The target was a DUF5655 domain-containing protein from Burkholderiaceae, possibly a single domain of a longer chain. Its binding site lay across a set of β-strands and the helices and loops around them.

Target sequence: MGAYDKLDAALNAFEKRKAEEEEEAADKQSAAETFRAEFAAFRTKTVHPVFEDIGAHLQKRGHGFKVEMTALSATLHVFPDAKEQPASLSERAAQYPKITLIGDALDQKIHVHMVVSNHNGMASTSEITFDLRELTANTLRDLVVECLAKSFAG

The starting design, a 69-residue minibinder, had this sequence: MRFEVTLGDETKTFEIPASAASPIRRGLREAVRFLEERGRDPYAELRAYEGDEEVAKFIIYRRRERARR

The predicted pose of the binder on its target:
Amino acid sequence: MGAYDKLDAALNAFEKRKAEEEEEAADKQSAAETFRAEFAAFRTKTVHPVFEDIGAHLQKRGHGFKVEMTALSATLHVFPDAKEQPASLSERAAQYPKITLIGDALDQKIHVHMVVSNHNGMASTSEITFDLRELTANTLRDLVVECLAKSFAG
Amino acid sequence: MRFEVTLGDETKTFEIPASAASPIRRGLREAVRFLEERGRDPYAELRAYEGDEEVAKFIIYRRRERARR
């Protein structure tokens, strides 16, 4: 038994924990990068067509809409009784109903954030969380329609 | 992850560590707190960044509940 056997055992355990922590961090980053790619595809293949389809229906009924996409989000903005986005930048848009999907790459989740506007200066929000594979086009459409129906019913 | 909250013509910046669980959701909660503490703004804009890239953007309302009569 060497004079430093106890110390060496502790150093080996410490180094092993450090290596395991580094591997876990690398695995999390790789999963997050994979999620970002999958969410980007989901936004293009599923979210965009659903938002545009609902938007087209609203447009036929005399309302405006805008679809906004970023790396970790997608939003449908709705402009009641307006053909286009209001000239007053974000203030009037803030009072209109909107549905935002938020990608959380570390948790591998999609959060659907919904704003129901009641036109008297009050609004309510709600949030539902999905795994990426749980959120289908039909489920998304149903959520958006429910949000908009509540907003227009006042 | 770095966040910018715009309240009227004022912008505040804060960070949520990239290692935190659900950094965007935590950023949203913090932005709601800022909006509610100011008391005079009807909404806030929240932008999330990774480096120089805007990765998310939100509009947040102040919520008020009135006693029913």

All structures and outcomes here were computed, and no statement about binding has been tested by experiment. Each step altered the working design, the best one found so far. At the outset this was the starting design, which could not be placed on the target with confidence.

Histidine in place of Tyr43, in the binder's third strand, probably left it binding less tightly, according to the prediction. Neither version had a reliable pose, so no contact could account for the decline. Tyrosine stayed.

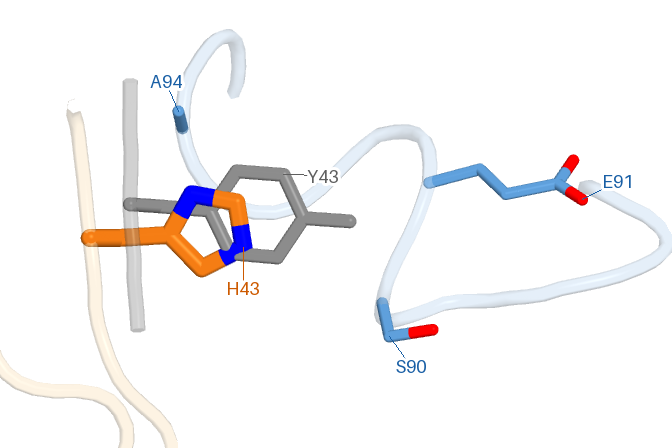
Histidine in place of Tyr43 near target Ser90, Glu91 and Ala94, with the old side chain gray, the new one orange and target residues blue. Dashes in these pictures mark polar contacts in a single prediction; the text counts only contacts that most of the models share.

With glutamine introduced in place of the binder's Arg63, predicted affinity held roughly steady. Removing this loop's positive charge at position 63 left the pose as uncertain as before, and arginine was retained.

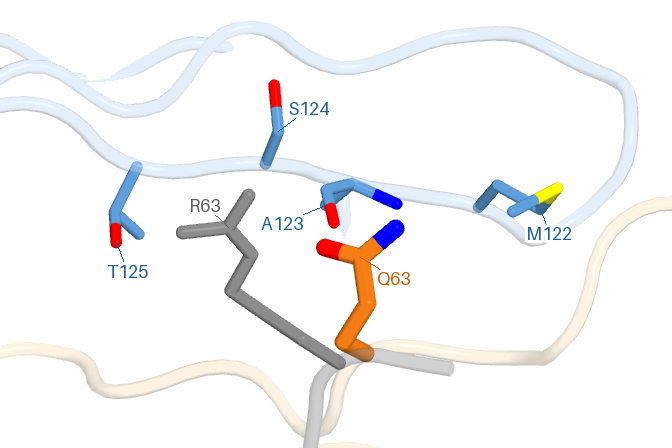
Glutamine in place of Arg63, with target Met122, Ala123, Ser124 and Thr125.

The next step modeled valine in place of Pro23, and it appeared to enhance binding. The binder now had a credible pose, with Val23, in its helix, grazing the target's Asp104. So faint a contact hardly explained the gain, though restoring the backbone NH that proline lacks may have helped the helix settle. This became the working design.

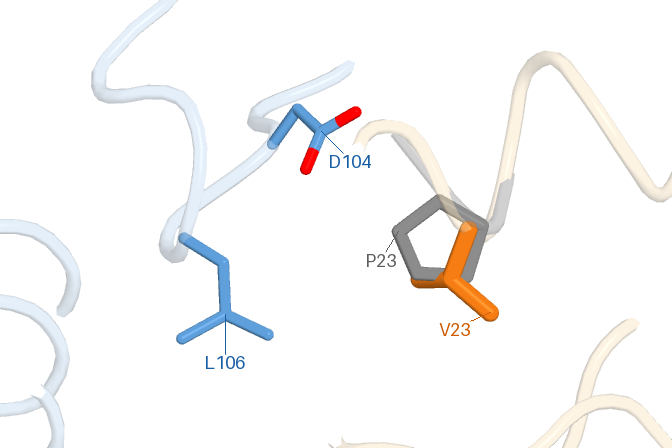
Valine in place of Pro23, with target Asp104 and Leu106.

With histidine in place of Ala21, lysine in place of Ser22, methionine in place of Tyr43 and phenylalanine in place of Tyr61, the binder was predicted to fall far short of the working design. The pose became uncertain again. Previously, Ala21 had brushed the target's Asp107 and Ser22 had hydrogen-bonded to it. Tyr43 had rested on the target's Leu89, Ser90 and Ala94, while Tyr61 had bonded to the Ala94 backbone and lain against Ala94, Val115, Ala123 and Thr125. Losing the serine and tyrosine hydroxyls may have mattered, but no substitution could be singled out, and none was kept.

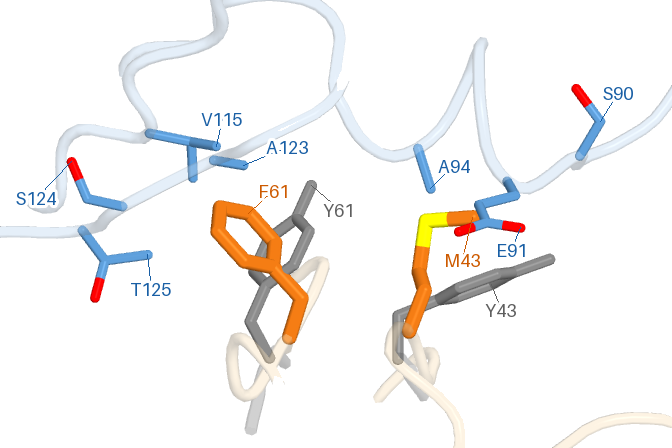
Phenylalanine in place of Tyr61 and methionine in place of Tyr43, laid onto the earlier design's pose, with target Ser90, Glu91, Ala94, Val115, Ala123 and Thr125.

With glycine alone in place of Ala21, computed affinity fell. The alanine, in a binder loop, had only skimmed the target's Asp107, yet without it no dependable pose remained. Added flexibility may have unsettled the loop in this version of the binder, and alanine stayed.

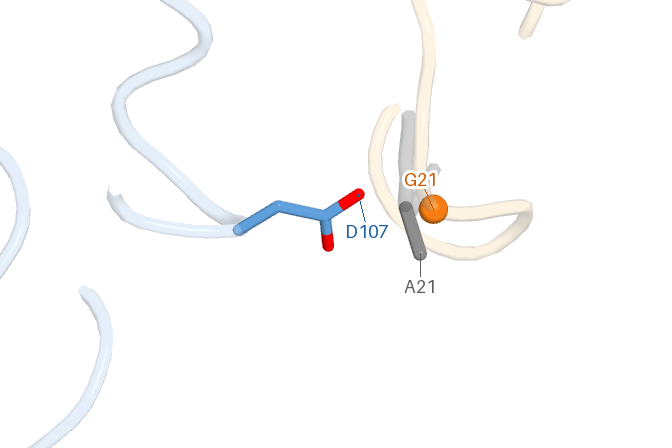
Glycine in place of Ala21, with target Asp107.

Aspartate in place of Glu50 together with valine in place of Ala56 was predicted to enhance affinity over the working design. The shorter acid preserved a salt bridge to the target's Arg36. In the binder's fourth strand, Ala56 had scarcely reached the target's Thr70 and Ser73, whereas valine, branched and well suited to strands, nestled against the hydrophobic Leu72 and Ile102. The binder's Glu53 also paired with target Arg36, Lys57 made a backbone hydrogen bond to target Ser73, and Phe58 met target His113, although Ile24 left target Ile102. Both substitutions were carried forward.

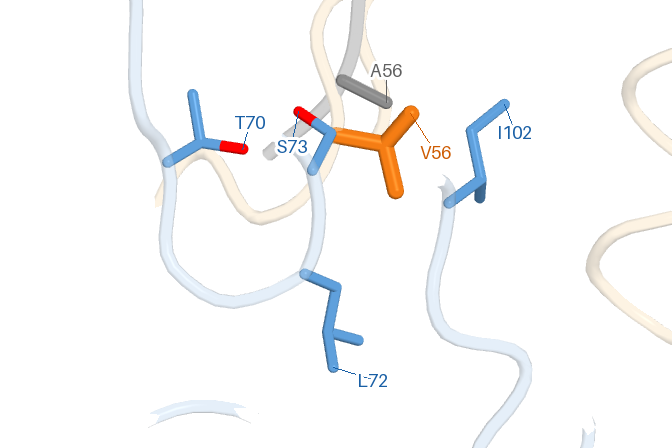
Valine in place of Ala56, with target Thr70, Leu72, Ser73 and Ile102.

Methionine in place of Phe58 probably left the binder holding the target more tightly, as modeled. This fourth-strand position kept the target's Ile102 and His113 but gave up Thr100, so the contacts did not explain the improvement. A flexible chain may have fitted the surface more easily than a rigid ring. Methionine joined the working design.

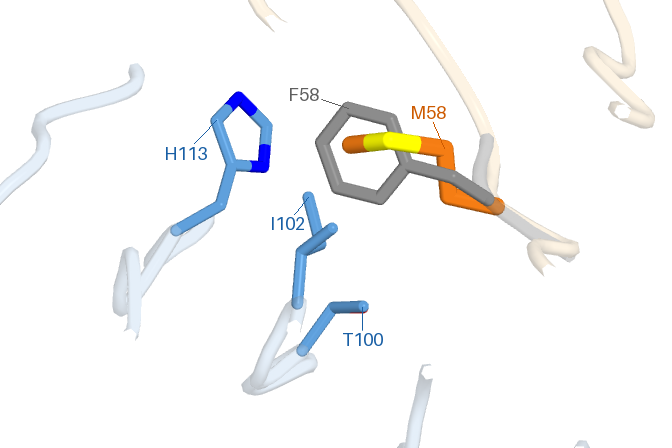
Methionine in place of Phe58, with target Thr100, Ile102 and His113.

With leucine introduced in place of Tyr43 and tryptophan in place of Tyr61, predicted affinity fell. Tyr43 had covered the target's Ser90, Glu91 and Ala94, but leucine reached only Ala94. Tryptophan kept the target's Ala123 and Thr125 while losing the packing on Ala94 and Val115 and the hydrogen bonds to Lys98 and the Ala94 backbone. Although the binder's Met58 picked up target Thr100, both altered positions had thinner contacts, a plausible cause of the decline. The tyrosines stayed.

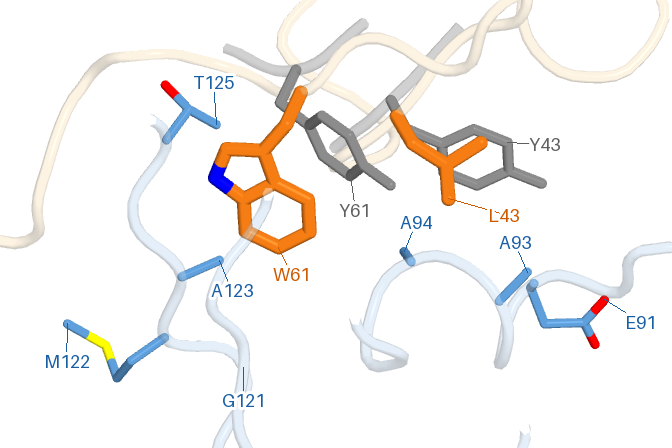
Tryptophan in place of Tyr61 and leucine in place of Tyr43, with target Glu91, Ala94, Ala123 and Thr125.

Glutamine in place of Arg25, in the binder's helix, was modeled next and appeared to leave binding essentially unaffected. Arginine had leaned on and hydrogen-bonded to the target's His111, and formed a salt bridge with Glu127. Glutamine still lay against His111 and hydrogen-bonded to Glu127, suggesting that the charge was dispensable. The working design was unchanged.

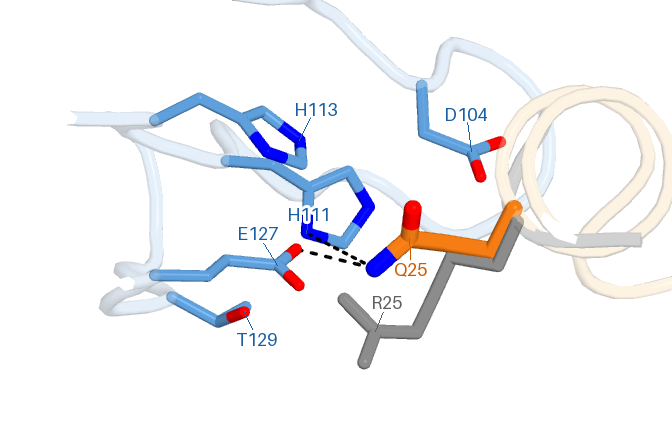
Glutamine in place of Arg25, with target His111 and Glu127 among the surrounding residues.

With glycine again in place of Ala21, the binder was predicted to outbind the working design. Neither residue made a lasting target contact, but the binder's Val23 gained packing on target Leu106, while Tyr43 lost target Glu91. The effect was presumably indirect: loop freedom that had been costly earlier may have become useful once the fourth strand was better seated. Glycine was adopted.

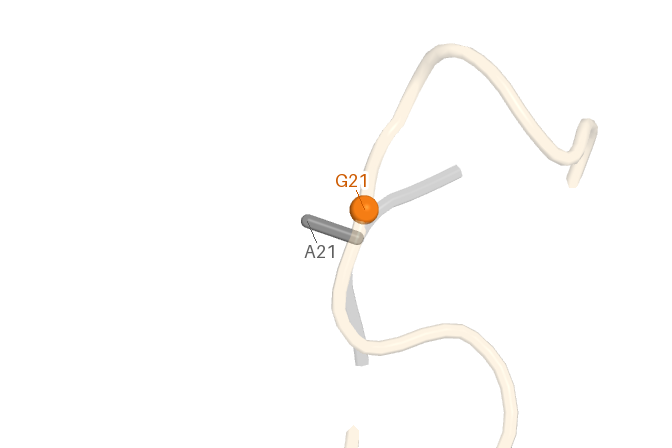
Glycine in place of Ala21, with no target residue close enough to be drawn.

With phenylalanine in place of Leu7, arginine in place of Tyr43, leucine in place of Val55 and leucine in place of Arg62, computed affinity fell sharply. Binder positions 7 and 62 stayed clear of the target. Arginine kept the target's Ala94 but lost tyrosine's hydrogen bond to the Ser90 backbone. Leu55 maintained backbone bonds to the target's Thr70 and Leu72, added one to Ser73 and lost packing on Ala71. The binder's Val23 also left target Leu106. The cause could not be isolated, and the set was dropped.

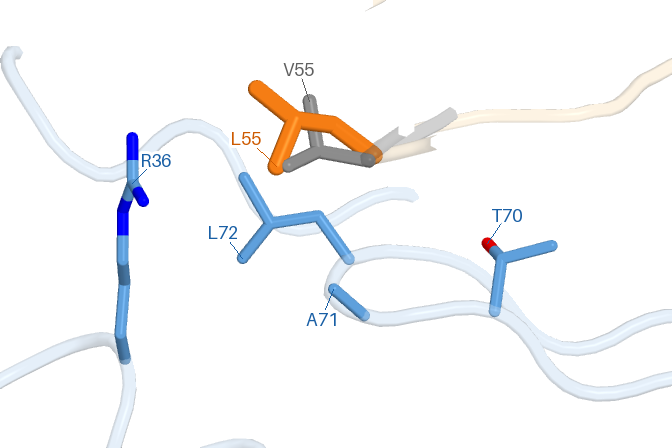
Leucine in place of Val55, with target Arg36, Thr70, Ala71 and Leu72.

Isoleucine in place of Leu28 with tryptophan in place of Glu53 was predicted to reduce affinity greatly. In the binder's helix, Leu28 had grazed the target's Ile102 and His113, and isoleucine grazed only Ile102. Tryptophan lost glutamate's slight touch on target Ala71. Nearby, the binder's Ser22 gained a backbone bond to target Asp107, Val23 left target Leu106, and Ile24 traded target Asp104 for Ile102. These small shifts did not readily explain so large a loss. Neither substitution was kept.

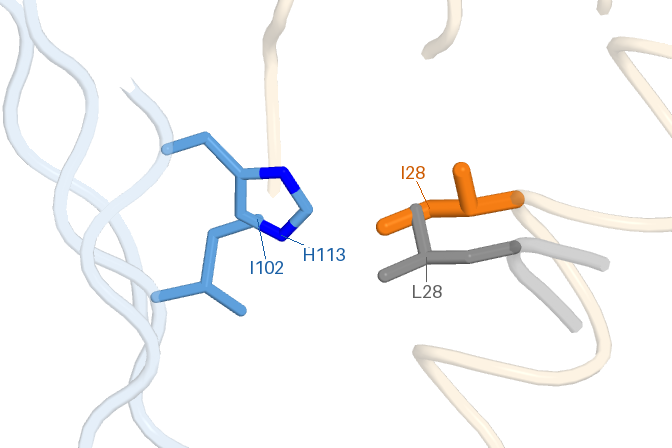
Isoleucine in place of Leu28, with target Ile102 and His113.

Leucine alone in place of Arg62 probably left the binder binding about as tightly, by the prediction. This loop position had no persistent target contact in either form, making it an unlikely sole cause of the earlier fourfold variant's decline. Arginine remained.

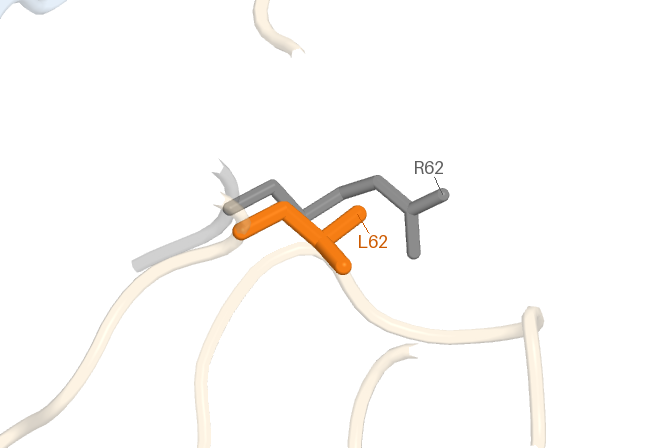
Leucine in place of Arg62, with no target residue within drawing range.

With proline introduced in place of Val23 and glutamate in place of Asp50, both reversions, predicted affinity held steady. Proline sat against the target's Leu106 as valine had, and either acid paired with Arg36. The binder's Ser22 and Arg25 gained hydrogen bonds to target Asp104 and His111 respectively, and Ile24 met target Ile102. Valine 23 thus no longer seemed essential, and Val56 looked the likelier source of the gain it had shared with Asp50, though it was never tested alone. The working design stood.

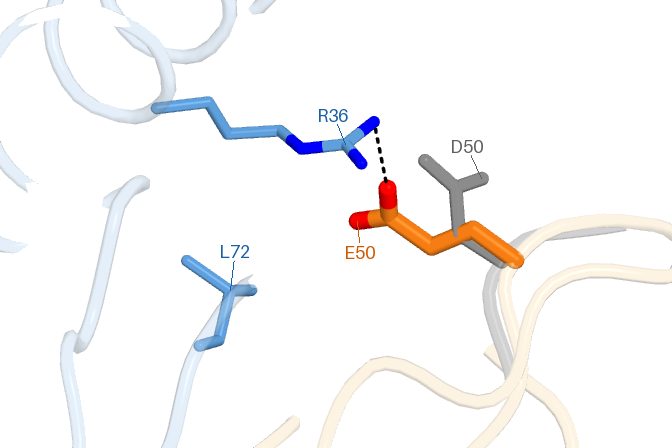
Glutamate in place of Asp50, with target Arg36 and Leu72.

Another step modeled leucine alone in place of Val55, and binding appeared unaffected. The longer side chain exchanged the target's Ala71 for Arg36 and still met Leu72, while backbone bonds to Thr70 and Leu72 persisted and one to Ser73 formed. The binder's Tyr43 also bonded to the target's Glu91 backbone, and Val56 met target Ser73. Backbone pairing, open to either residue, plausibly explained the tolerance. Valine stayed, and suspicion for the decline in the step that had combined Leu55 with Leu62 shifted toward Phe7, Arg43 or the combination.

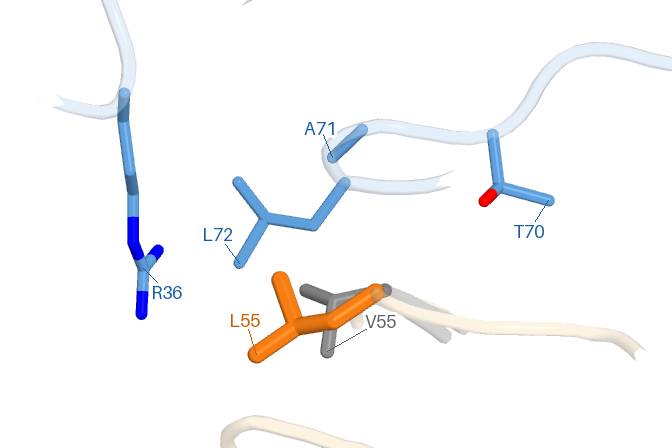
Leucine in place of Val55, with target Arg36, Thr70, Ala71 and Leu72.

With leucine in place of Glu53, the binder appeared in the model to underperform the working design. Leucine pressed more fully on the target's Ala71, but the binder's Val56 lost target Leu72. As with tryptophan, a hydrophobic residue here accompanied weaker predicted binding, perhaps because an acid better suited an exposed position near the target's Arg36. Glutamate was retained.

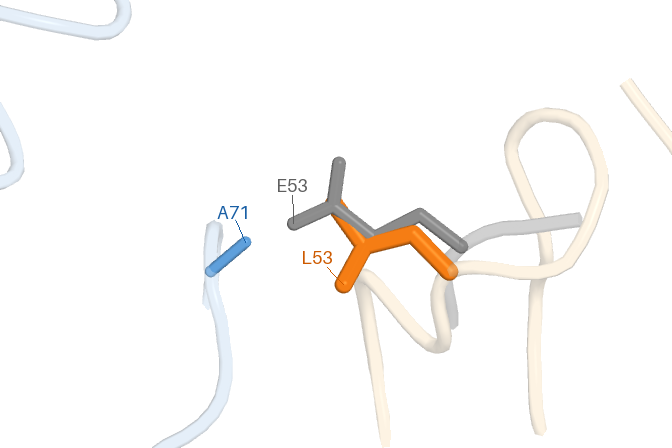
Leucine in place of Glu53, with target Ala71.

With aspartate in place of Glu54 and tryptophan in place of Tyr61, computed affinity fell steeply. Either acid only brushed the target's Thr70 and Ala71. Tryptophan kept the target's Ala94 and reached Ala123, but lost Val115, Thr125 and the hydrogen bond to Lys98. The binder's Val23 and Val56 left target Leu106 and Leu72 respectively, although Ser22 gained a backbone bond to target Asp107 and Glu53 settled on target Ala71. The bulkier ring again seemed a poor fit, though it was never tried alone. Both substitutions were discarded.

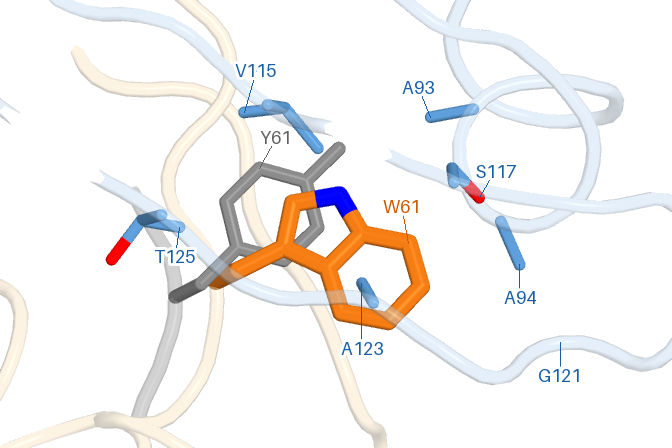
Tryptophan in place of Tyr61, with target Ala94, Val115, Ala123 and Thr125.

Lysine in place of Arg25, tyrosine in place of Val32, methionine in place of Leu35 and valine in place of Ile59 were together predicted to enhance affinity. In the helix, Lys25 preserved packing on the target's His111, Tyr32 reached His113 with a hydrogen bond where valine had made no steady contact, and position 35 remained out of touch. In the fourth strand, Val59 kept the target's Lys98 and added Leu89. The binder's Ile24 gained target Ile102 and His111, and Pro42 gained target Glu91. Val23 lost target Leu106, and Tyr43 and Tyr61 lost their hydrogen bonds to target Ser90 and Lys98. No substitution could claim the credit alone, and all were carried forward.

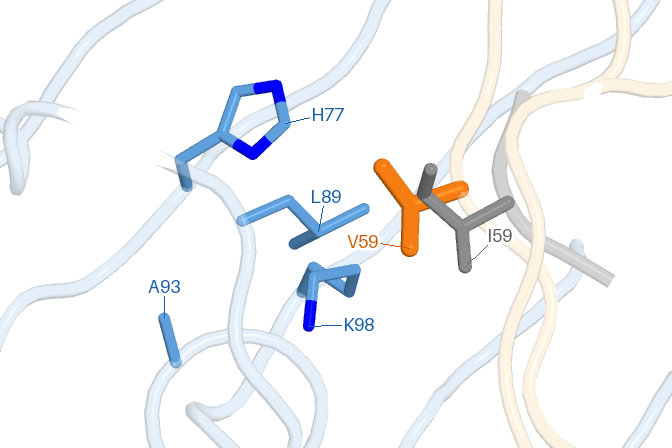
Valine in place of Ile59, with target His77, Leu89, Ala93 and Lys98.

That variant was the best overall, with a confidently modeled interface and far better predicted binding than the start. Its sequence was: MRFEVTLGDETKTFEIPASAGSVIKRGLREAYRFMEERGRDPYAELRAYDGDEEVVKMVIYRRRERARR

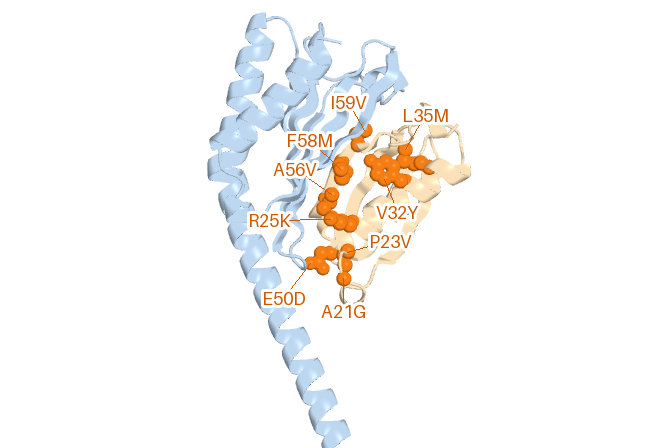
The final complex, with the target pale blue, the binder pale orange and side chains that differ from the start as orange spheres.

The predictions favored a binder anchored by its fourth strand, with backbone bonds from positions 55 and 57 to the target's Thr70, Leu72 and Ser73, and Lys57 paired with target Glu68. Along that strand they favored moderately sized hydrophobic residues: valine or leucine at 55, Val56 against target Leu72 and Ile102, Met58 against target Thr100, Ile102 and His113, Val59 against target Leu89 and Lys98, and Ile60 against target His113. Tyrosine was preferred at 43, over the target's Leu89, Ser90, Glu91 and Ala94, and at 61, against the target's Ala94, Gln95, Val115 and Ala123. Either acid at 50 served the target's Arg36.

Around the helix, the favored arrangement had glycine at 21 once the strand was established, Ser22 bonded to target Asp107, hydrophobic Ile24 on target Ile102, a long polar residue at 25 on target His111, and Tyr32 bonded to target His113. The predictions argued against a hydrophobic residue at 53 and against replacing Tyr43 or Tyr61, although most of that evidence came from combined substitutions.